Student: How does a small binder grip a site made mostly of loops, where oily side chains sit among polar and charged groups that must shed water to meet a partner? The target is a cupin domain-containing protein from Alphaproteobacteria, and the binder has 65 residues.

Target sequence: MTMADEGGGSSTTVLLKATSSWNDLKYTSYPAGQPELTTVRMTIPANSKLNWHKHLMPNTAYIVSGELTIEERDTGRKATYHAGQSLAESVDNVHRGATGKEPVVVIVTYAGVQGQPLSVPVHD

Starting binder: QETRKFLIEELAMLFFLAGEDPKDIKGLKEDGRNFLKENGRPDIANDKKKLEKFVKEAIEEYKKQ

Predicted complex (target, then binder):
């Protein structure tokens, strides 16, 4: 009997299964039009705040490294995610990401529509 | 320091996600101004020449996408 097979085999872990965003806004439907999936890898420097924005489509984020804090503008609600976690972002709701003392690497997949922007900036 | 370069790259990423028109300098400068104020560089945000230079650098970075 050997002990050499440790760490072999496949496994599956659900990181995200959601019908509502991290801030409890229910998803309604995917947007109409020609589907266009986009996956990006973002590197966000330490001590940064992204601009206030919203999305027109469901999207998910997976934190590769660092800590990402998401803030909802209207309520001031925040949630912080660490490496290995996933989150469901809100649709039609103004929010931003922010980093602390460490940079963040995040992978975001947008379930979008050809010709629509992935992010809509919101001023003031 | 490294924050200027990283901030340029971050703003360029924001332009890309928004599908911004690189020719719409006025809109991009407003986004850049707000971004710089929130990220500890009001000195650049409040100086017309420094802001324009910063935003143009971010536009050049965005075009590489």
């Amino acid at each position: 009997m050997t002990m050499a097979d440790e760490g072999g085999g496949s496994s599956t872990t659900v990181l995200l299964k959601a019908t509502s965003s991290w801030n409890d806004l229910k998803y309604t439907s995917y947007p109409a039009g020609q589907p266009e999936l986009t996956t990006v890898r973002m590197t966000i420097p330490a001590n940064s705040k992204l601009n206030w924005h919203k999305h027109l489509m469901p999207n998910t984020a997976y934190i590769v490294s660092g800590e990402l804090t998401i803030e909802e503008r209207d309520t001031g609600r925040k949630a912080t995610y660490h490496a290995g976690q996933s989150l469901a972002e809100s649709v039609d709701n103004v929010h931003r990401g922010a980093t602390g003392k460490e940079p963040v690497v995040v992978i975001v997949t947008y379930a979008g529509v050809q010709g629509q922007p992935l992010s809509v900036p919101v001023h003031d | 320091q490294e924050t200027r370069k990283f901030l340029i790259e971050e703003l360029a990423m924001l332009f890309f996600l928004a599908g911004e028109d690189p020719k719409d300098i006025k809109g991009l400068k407003e986004d850049g101004r707000n971004f710089l104020k929130e990220n500890g560089r009001p000195d650049i945000a409040n100086d017309k020449k420094k802001l324009e230079k910063f935003v143009k650098e971010a536009i050049e970075e965005y075009k590489k996408q």

Tutor: We can compare each variant with its parent, the best design up to that point. All structures and effects here are computed, and none is confirmed by experiment.

Student: What comes of glutamate in place of Asn34, in the binder's second helix?

Tutor: The predicted effect is positive, and this variant becomes the parent. The starting binder has no reliable placement on the target. Now Glu34 rests against the target's Asn51 and hydrogen bonds to its His123 and Trp52 backbone. The longer side chain probably supplies reach that asparagine lacks.

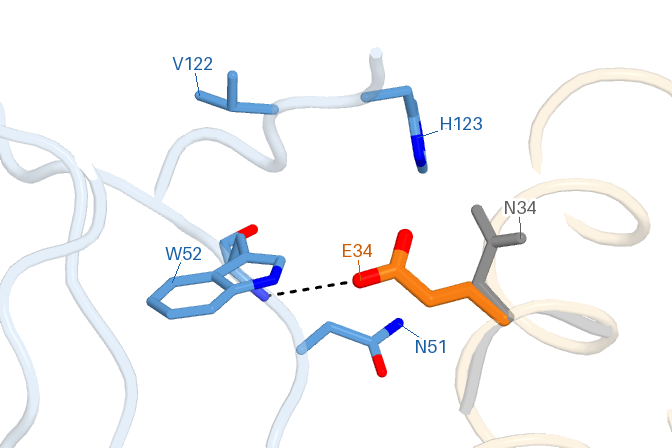
Glutamate (orange) in place of Asn34 (gray), with target Asn51, Trp52, Val122 and His123 in blue. Here and below, any dashes link polar atoms that lie close in one sampled model; the discussion ignores those that don't recur across predictions.

Student: And tyrosine in place of Glu2, with aspartate in place of Asn39?

Tutor: The modelled interaction gets much weaker, so the parent stays. The binder loses its well-defined placement. Glu2 has no lasting contact in the parent, whereas Asn39 hydrogen bonds to the backbone of target Lys49. Aspartate cannot donate a hydrogen bond as an amide does, which may matter, but either edit could be responsible.

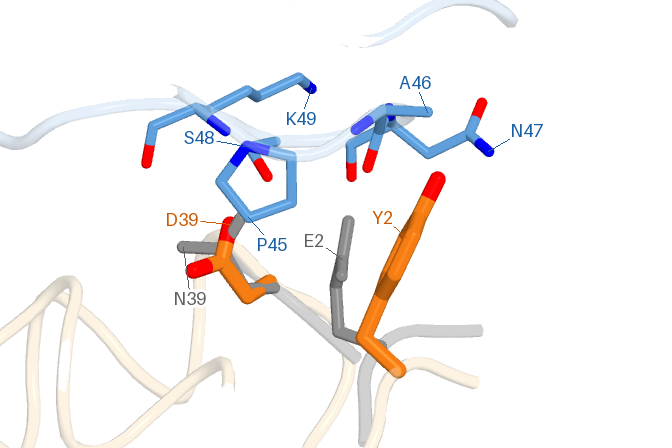
Tyrosine in place of Glu2 and aspartate in place of Asn39, overlaid on the parent's pose beside target Pro45 through Lys49.

Student: What about glutamine in place of Glu34?

Tutor: The predicted effect is about neutral, and Glu34 stays. Glutamine keeps the contacts with target Asn51 and the Trp52 backbone but drops the bond to His123. Neither that bond nor the negative charge seems essential here.

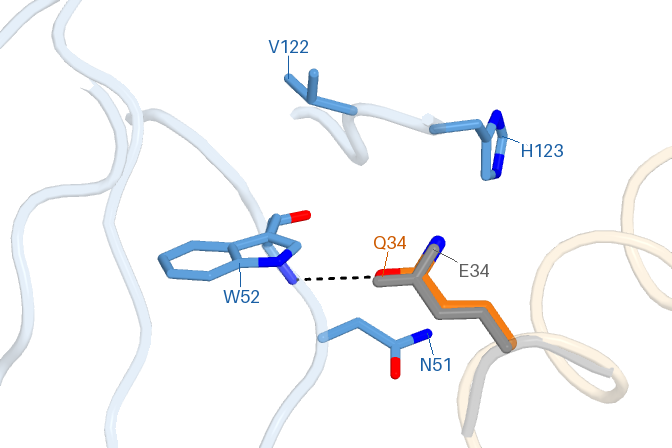
Glutamine in place of Glu34, near target Asn51, Trp52 and His123.

Student: Suppose glutamine in place of Glu34 comes with aspartate in place of Glu38.

Tutor: Then the predicted effect is negative, and the pair is left behind. Binder Glu38 forms a salt bridge with target Arg96, which the shorter aspartate only grazes. Gln34 also loses its bond to the target's Trp52 backbone. Since glutamine alone is tolerated, the shortening at 38 is the likely cause: the charge is the same, but it needs reach.

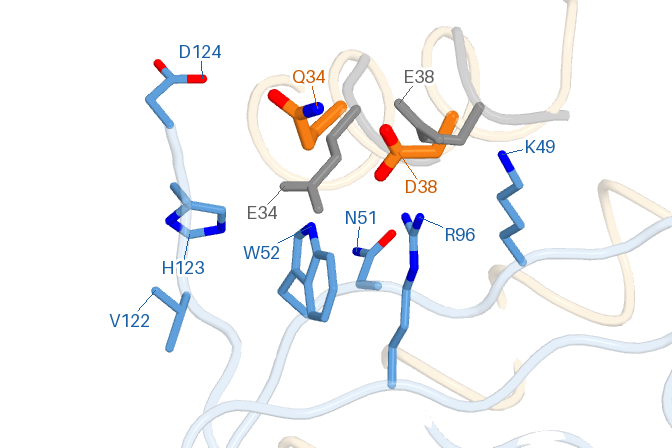
Glutamine in place of Glu34 and aspartate in place of Glu38, with target Lys49, Asn51, Trp52 and Arg96.

Student: How about glutamate in place of Lys53, in the binder's fourth helix?

Tutor: The modelled interaction is essentially unchanged, so Lys53 remains. Neither side chain keeps contact with the target, which probably explains why even a charge reversal passes unnoticed.

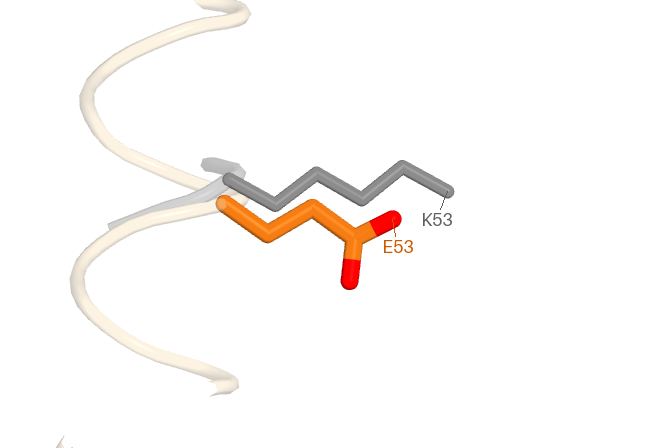
Glutamate in place of Lys53, with no target residue near enough to draw.

Student: In the first helix, what does aspartate in place of Met13 do?

Tutor: It weakens the modelled interaction and is not kept. Binder Met13 lies against Met42 on a target strand, while aspartate finds no consistent partner. A short, charged group appears poorly suited to that oily surface.

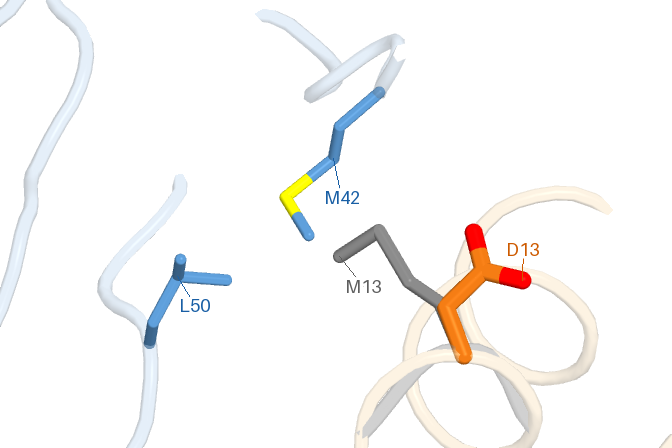
Aspartate in place of Met13, beside target Met42 and Leu50.

Student: And phenylalanine in place of Met13, together with lysine in place of Glu30?

Tutor: The predicted effect is negative, leaving the parent as it is. The ring touches target Val40 as well as Met42, and Lys30 leans on target His123 as glutamate does. Binder Phe35 gains contact with target Asn51, but binder Leu17 loses Met42. The ring may crowd out its neighbour, though the charge reversal could also contribute.

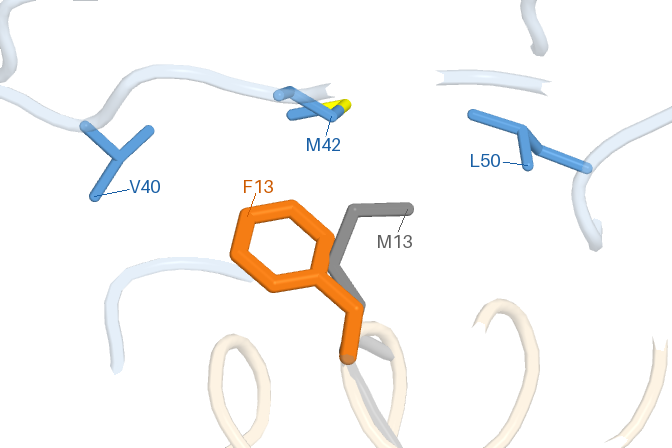
Phenylalanine in place of Met13, with target Val40, Met42 and Leu50.

Student: What happens with glutamine in place of Leu14?

Tutor: The modelled interaction gets stronger, and Gln14 is carried forward. Leucine sits against target Leu50 and Asn51. Glutamine still covers Leu50 and adds a hydrogen bond to the Asn51 backbone, which leucine's side chain cannot make. That bond plausibly outweighs a lost contact between binder Asp31 and target Pro121.

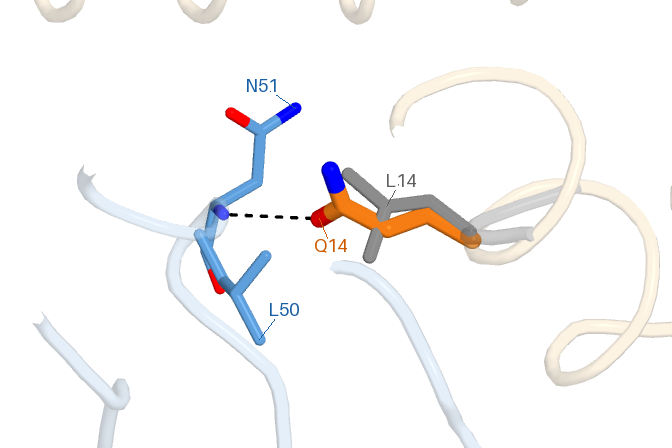
Glutamine in place of Leu14, beside target Leu50 and Asn51.

Student: And alanine in place of Gln14?

Tutor: The predicted effect is strongly negative, so glutamine stays. Both the packing against target Leu50 and the bond to the Asn51 backbone disappear. A methyl group presumably cannot span the gap.

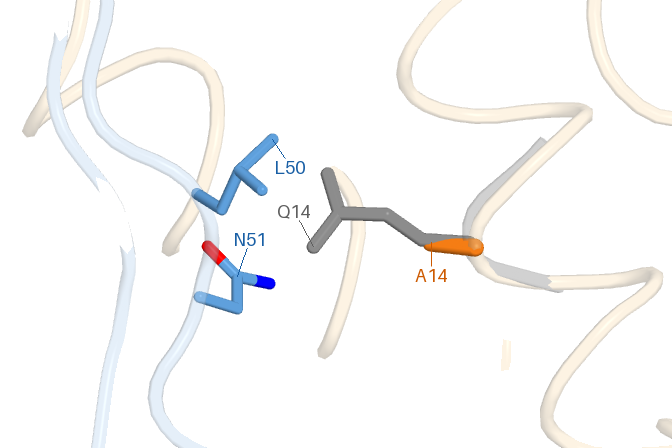
Alanine in place of Gln14, beside target Leu50 and Asn51.

Student: What of leucine in place of Asp31, plus methionine in place of Phe35?

Tutor: Together they make the modelled interaction much weaker, and neither is retained. Leu31 keeps the hydrogen bond from its backbone to target Asn51 and touches Pro121 and His123, but loses aspartate's hydrogen bond to His123. Met35 meets Asn51 more fully than phenylalanine does, and binder Phe16 reaches target Thr38. Meanwhile, binder Gln14 loses its Leu50 contact and Asn51 bond, and binder Leu17 leaves target Met42. The disturbance spans both helices and cannot be assigned to one edit.

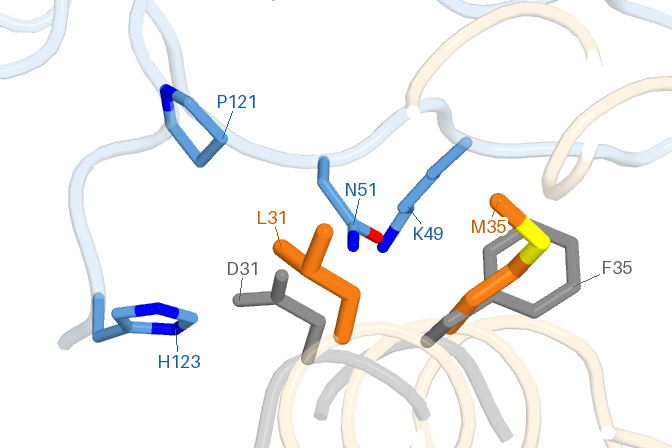
Leucine in place of Asp31 and methionine in place of Phe35, with target Lys49, Asn51, Pro121 and His123.

Student: How does tyrosine in place of Asp31 fare?

Tutor: It has a large negative predicted effect, and Asp31 stays. Tyrosine keeps the backbone's bond to target Asn51 and lies against Asn51 and Pro121, but no longer engages His123. Both replacements at 31 lose the histidine hydrogen bond, suggesting that a small polar acceptor suits this spot.

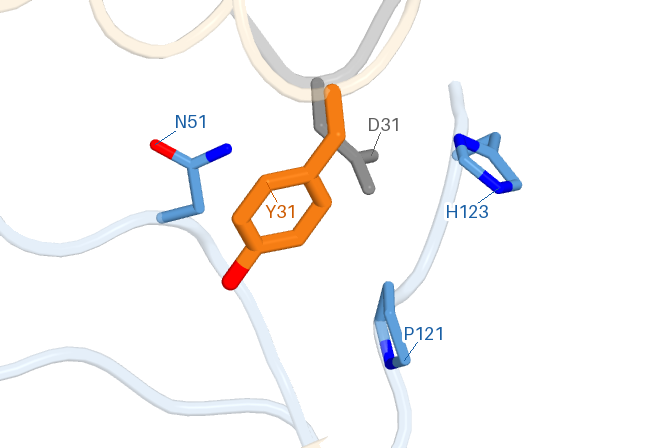
Tyrosine in place of Asp31, near target Asn51, Pro121 and His123.

Student: What about glutamate in place of Gln14?

Tutor: The modelled interaction gets weaker, so the parent keeps Gln14. The contacts do not explain this: glutamate retains target Leu50 and the Asn51 backbone bond, and even adds packing and a hydrogen bond with Asn51. The cost of partly burying a charge is one possibility.

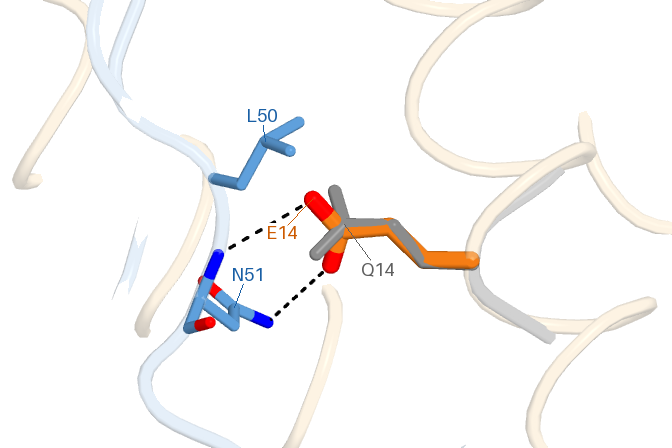
Glutamate in place of Gln14, beside target Leu50 and Asn51.

Student: And isoleucine in place of Glu10, in the same helix?

Tutor: The predicted effect is positive, and Ile10 joins the parent. Glutamate touches target Pro45 and Leu50, while isoleucine touches only Pro45, and binder Phe35 gains contact with target Asn51. A hydrocarbon side chain may suit the proline ring better than a carboxylate that prefers water.

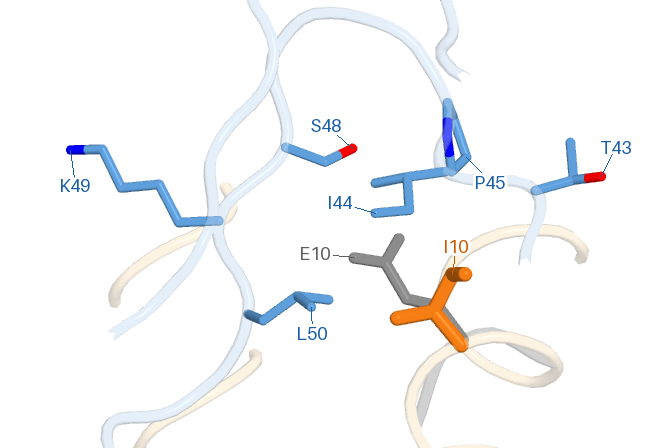
Isoleucine in place of Glu10, with target residues including Pro45, Ser48 and Leu50.

Student: What does tyrosine in place of Glu34 do?

Tutor: It leaves the modelled interaction about level, and Glu34 is retained. Tyrosine gives up target Asn51 and His123 but rests against Trp52 and hydrogen bonds to it. Glutamate, glutamine and tyrosine can all reach Trp52, which may be why they fare alike.

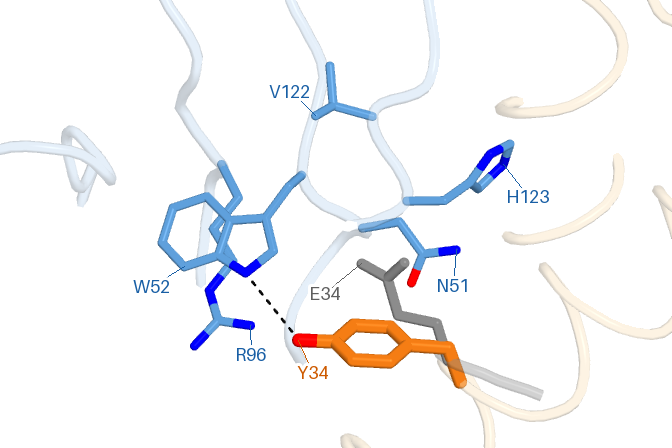
Tyrosine in place of Glu34, near target Asn51, Trp52, Arg96 and His123.

Student: How about leucine in place of Glu2, with glutamine in place of Phe6?

Tutor: The modelled interaction gets much stronger, and both edits are kept. Leu2, in the binder's opening loop, settles against target Pro45 and Ser48, where glutamate has no stable contact. Gln6 touches Pro45 as phenylalanine does. Binder Met13 and Glu38 gain packing with target Leu50 and Lys49 respectively, while binder Phe35 loses its packing against Asn51. The leucine's new foothold is a tempting explanation, but neither edit is seen alone.

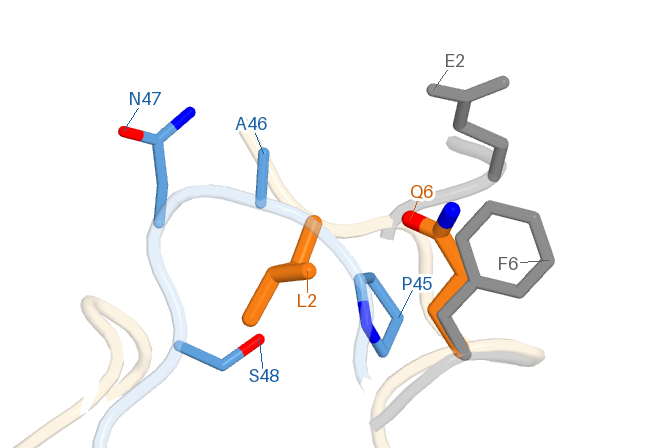
Leucine in place of Glu2 and glutamine in place of Phe6, with the old binder overlaid on the new pose beside target Pro45 through Ser48.

Student: And asparagine in place of Gln14?

Tutor: The predicted effect is sharply negative, so Gln14 remains. The same amide on a side chain one carbon shorter merely brushes target Asn51, losing the backbone bond and Leu50. Binder Asp31 also loses its bond to Asn51, and Glu34 its hold on Asn51 and the Trp52 backbone, although Leu2 gains target Asn47. Glutamine's length seems to help seat the neighbouring helix too.

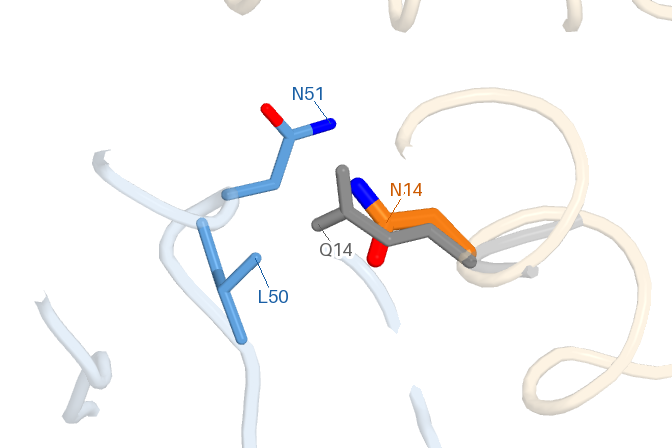
Asparagine in place of Gln14, beside target Leu50 and Asn51.

Student: Which design comes out best overall?

Tutor: The one carrying Leu2, Gln6, Ile10, Gln14 and Glu34. Its modelled interaction is much stronger than the starting binder's, and its interface is confidently predicted.

Its sequence: QLTRKQLIEILAMQFFLAGEDPKDIKGLKEDGREFLKENGRPDIANDKKKLEKFVKEAIEEYKKQ

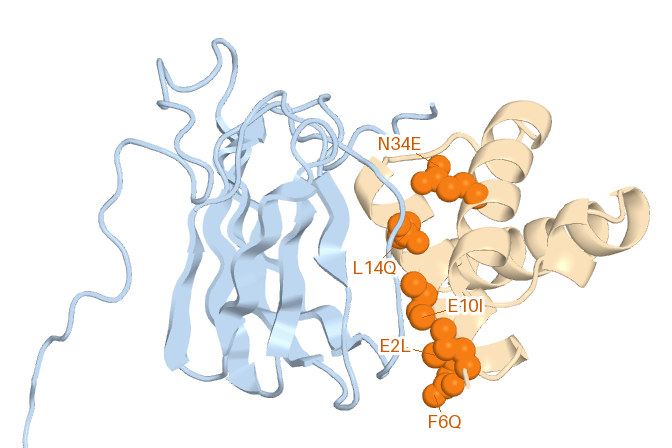
The whole final complex, with the target pale blue, the binder pale orange and side chains that differ from the start as orange spheres.

Student: So what does this target want from a binder?

Tutor: The predictions favor nonpolar cover for its oily patches and polar groups that reach its loops. Binder Leu2, Gln6 and Ile10 gather around target Pro45, while binder Met13 and Leu17 cover target Met42. Leu17 also bonds, backbone to backbone, with target Leu118 and Ser119.

At binder position 14, they favor glutamine, a neutral amide long enough to meet the target's Asn51 backbone. Along the second helix, they favor aspartate at 31 for target His123, a long hydrogen-bonding side chain at 34 for Trp52, and glutamate at 38 for Lys49 and Arg96. Binder Asn39 adds a bond to the Lys49 backbone.

They disfavor shortening the side chains at 14 or 38, putting negative charge at 13 or 14, and trading Asp31 for a bulkier residue that gives up its hydrogen bond to the histidine.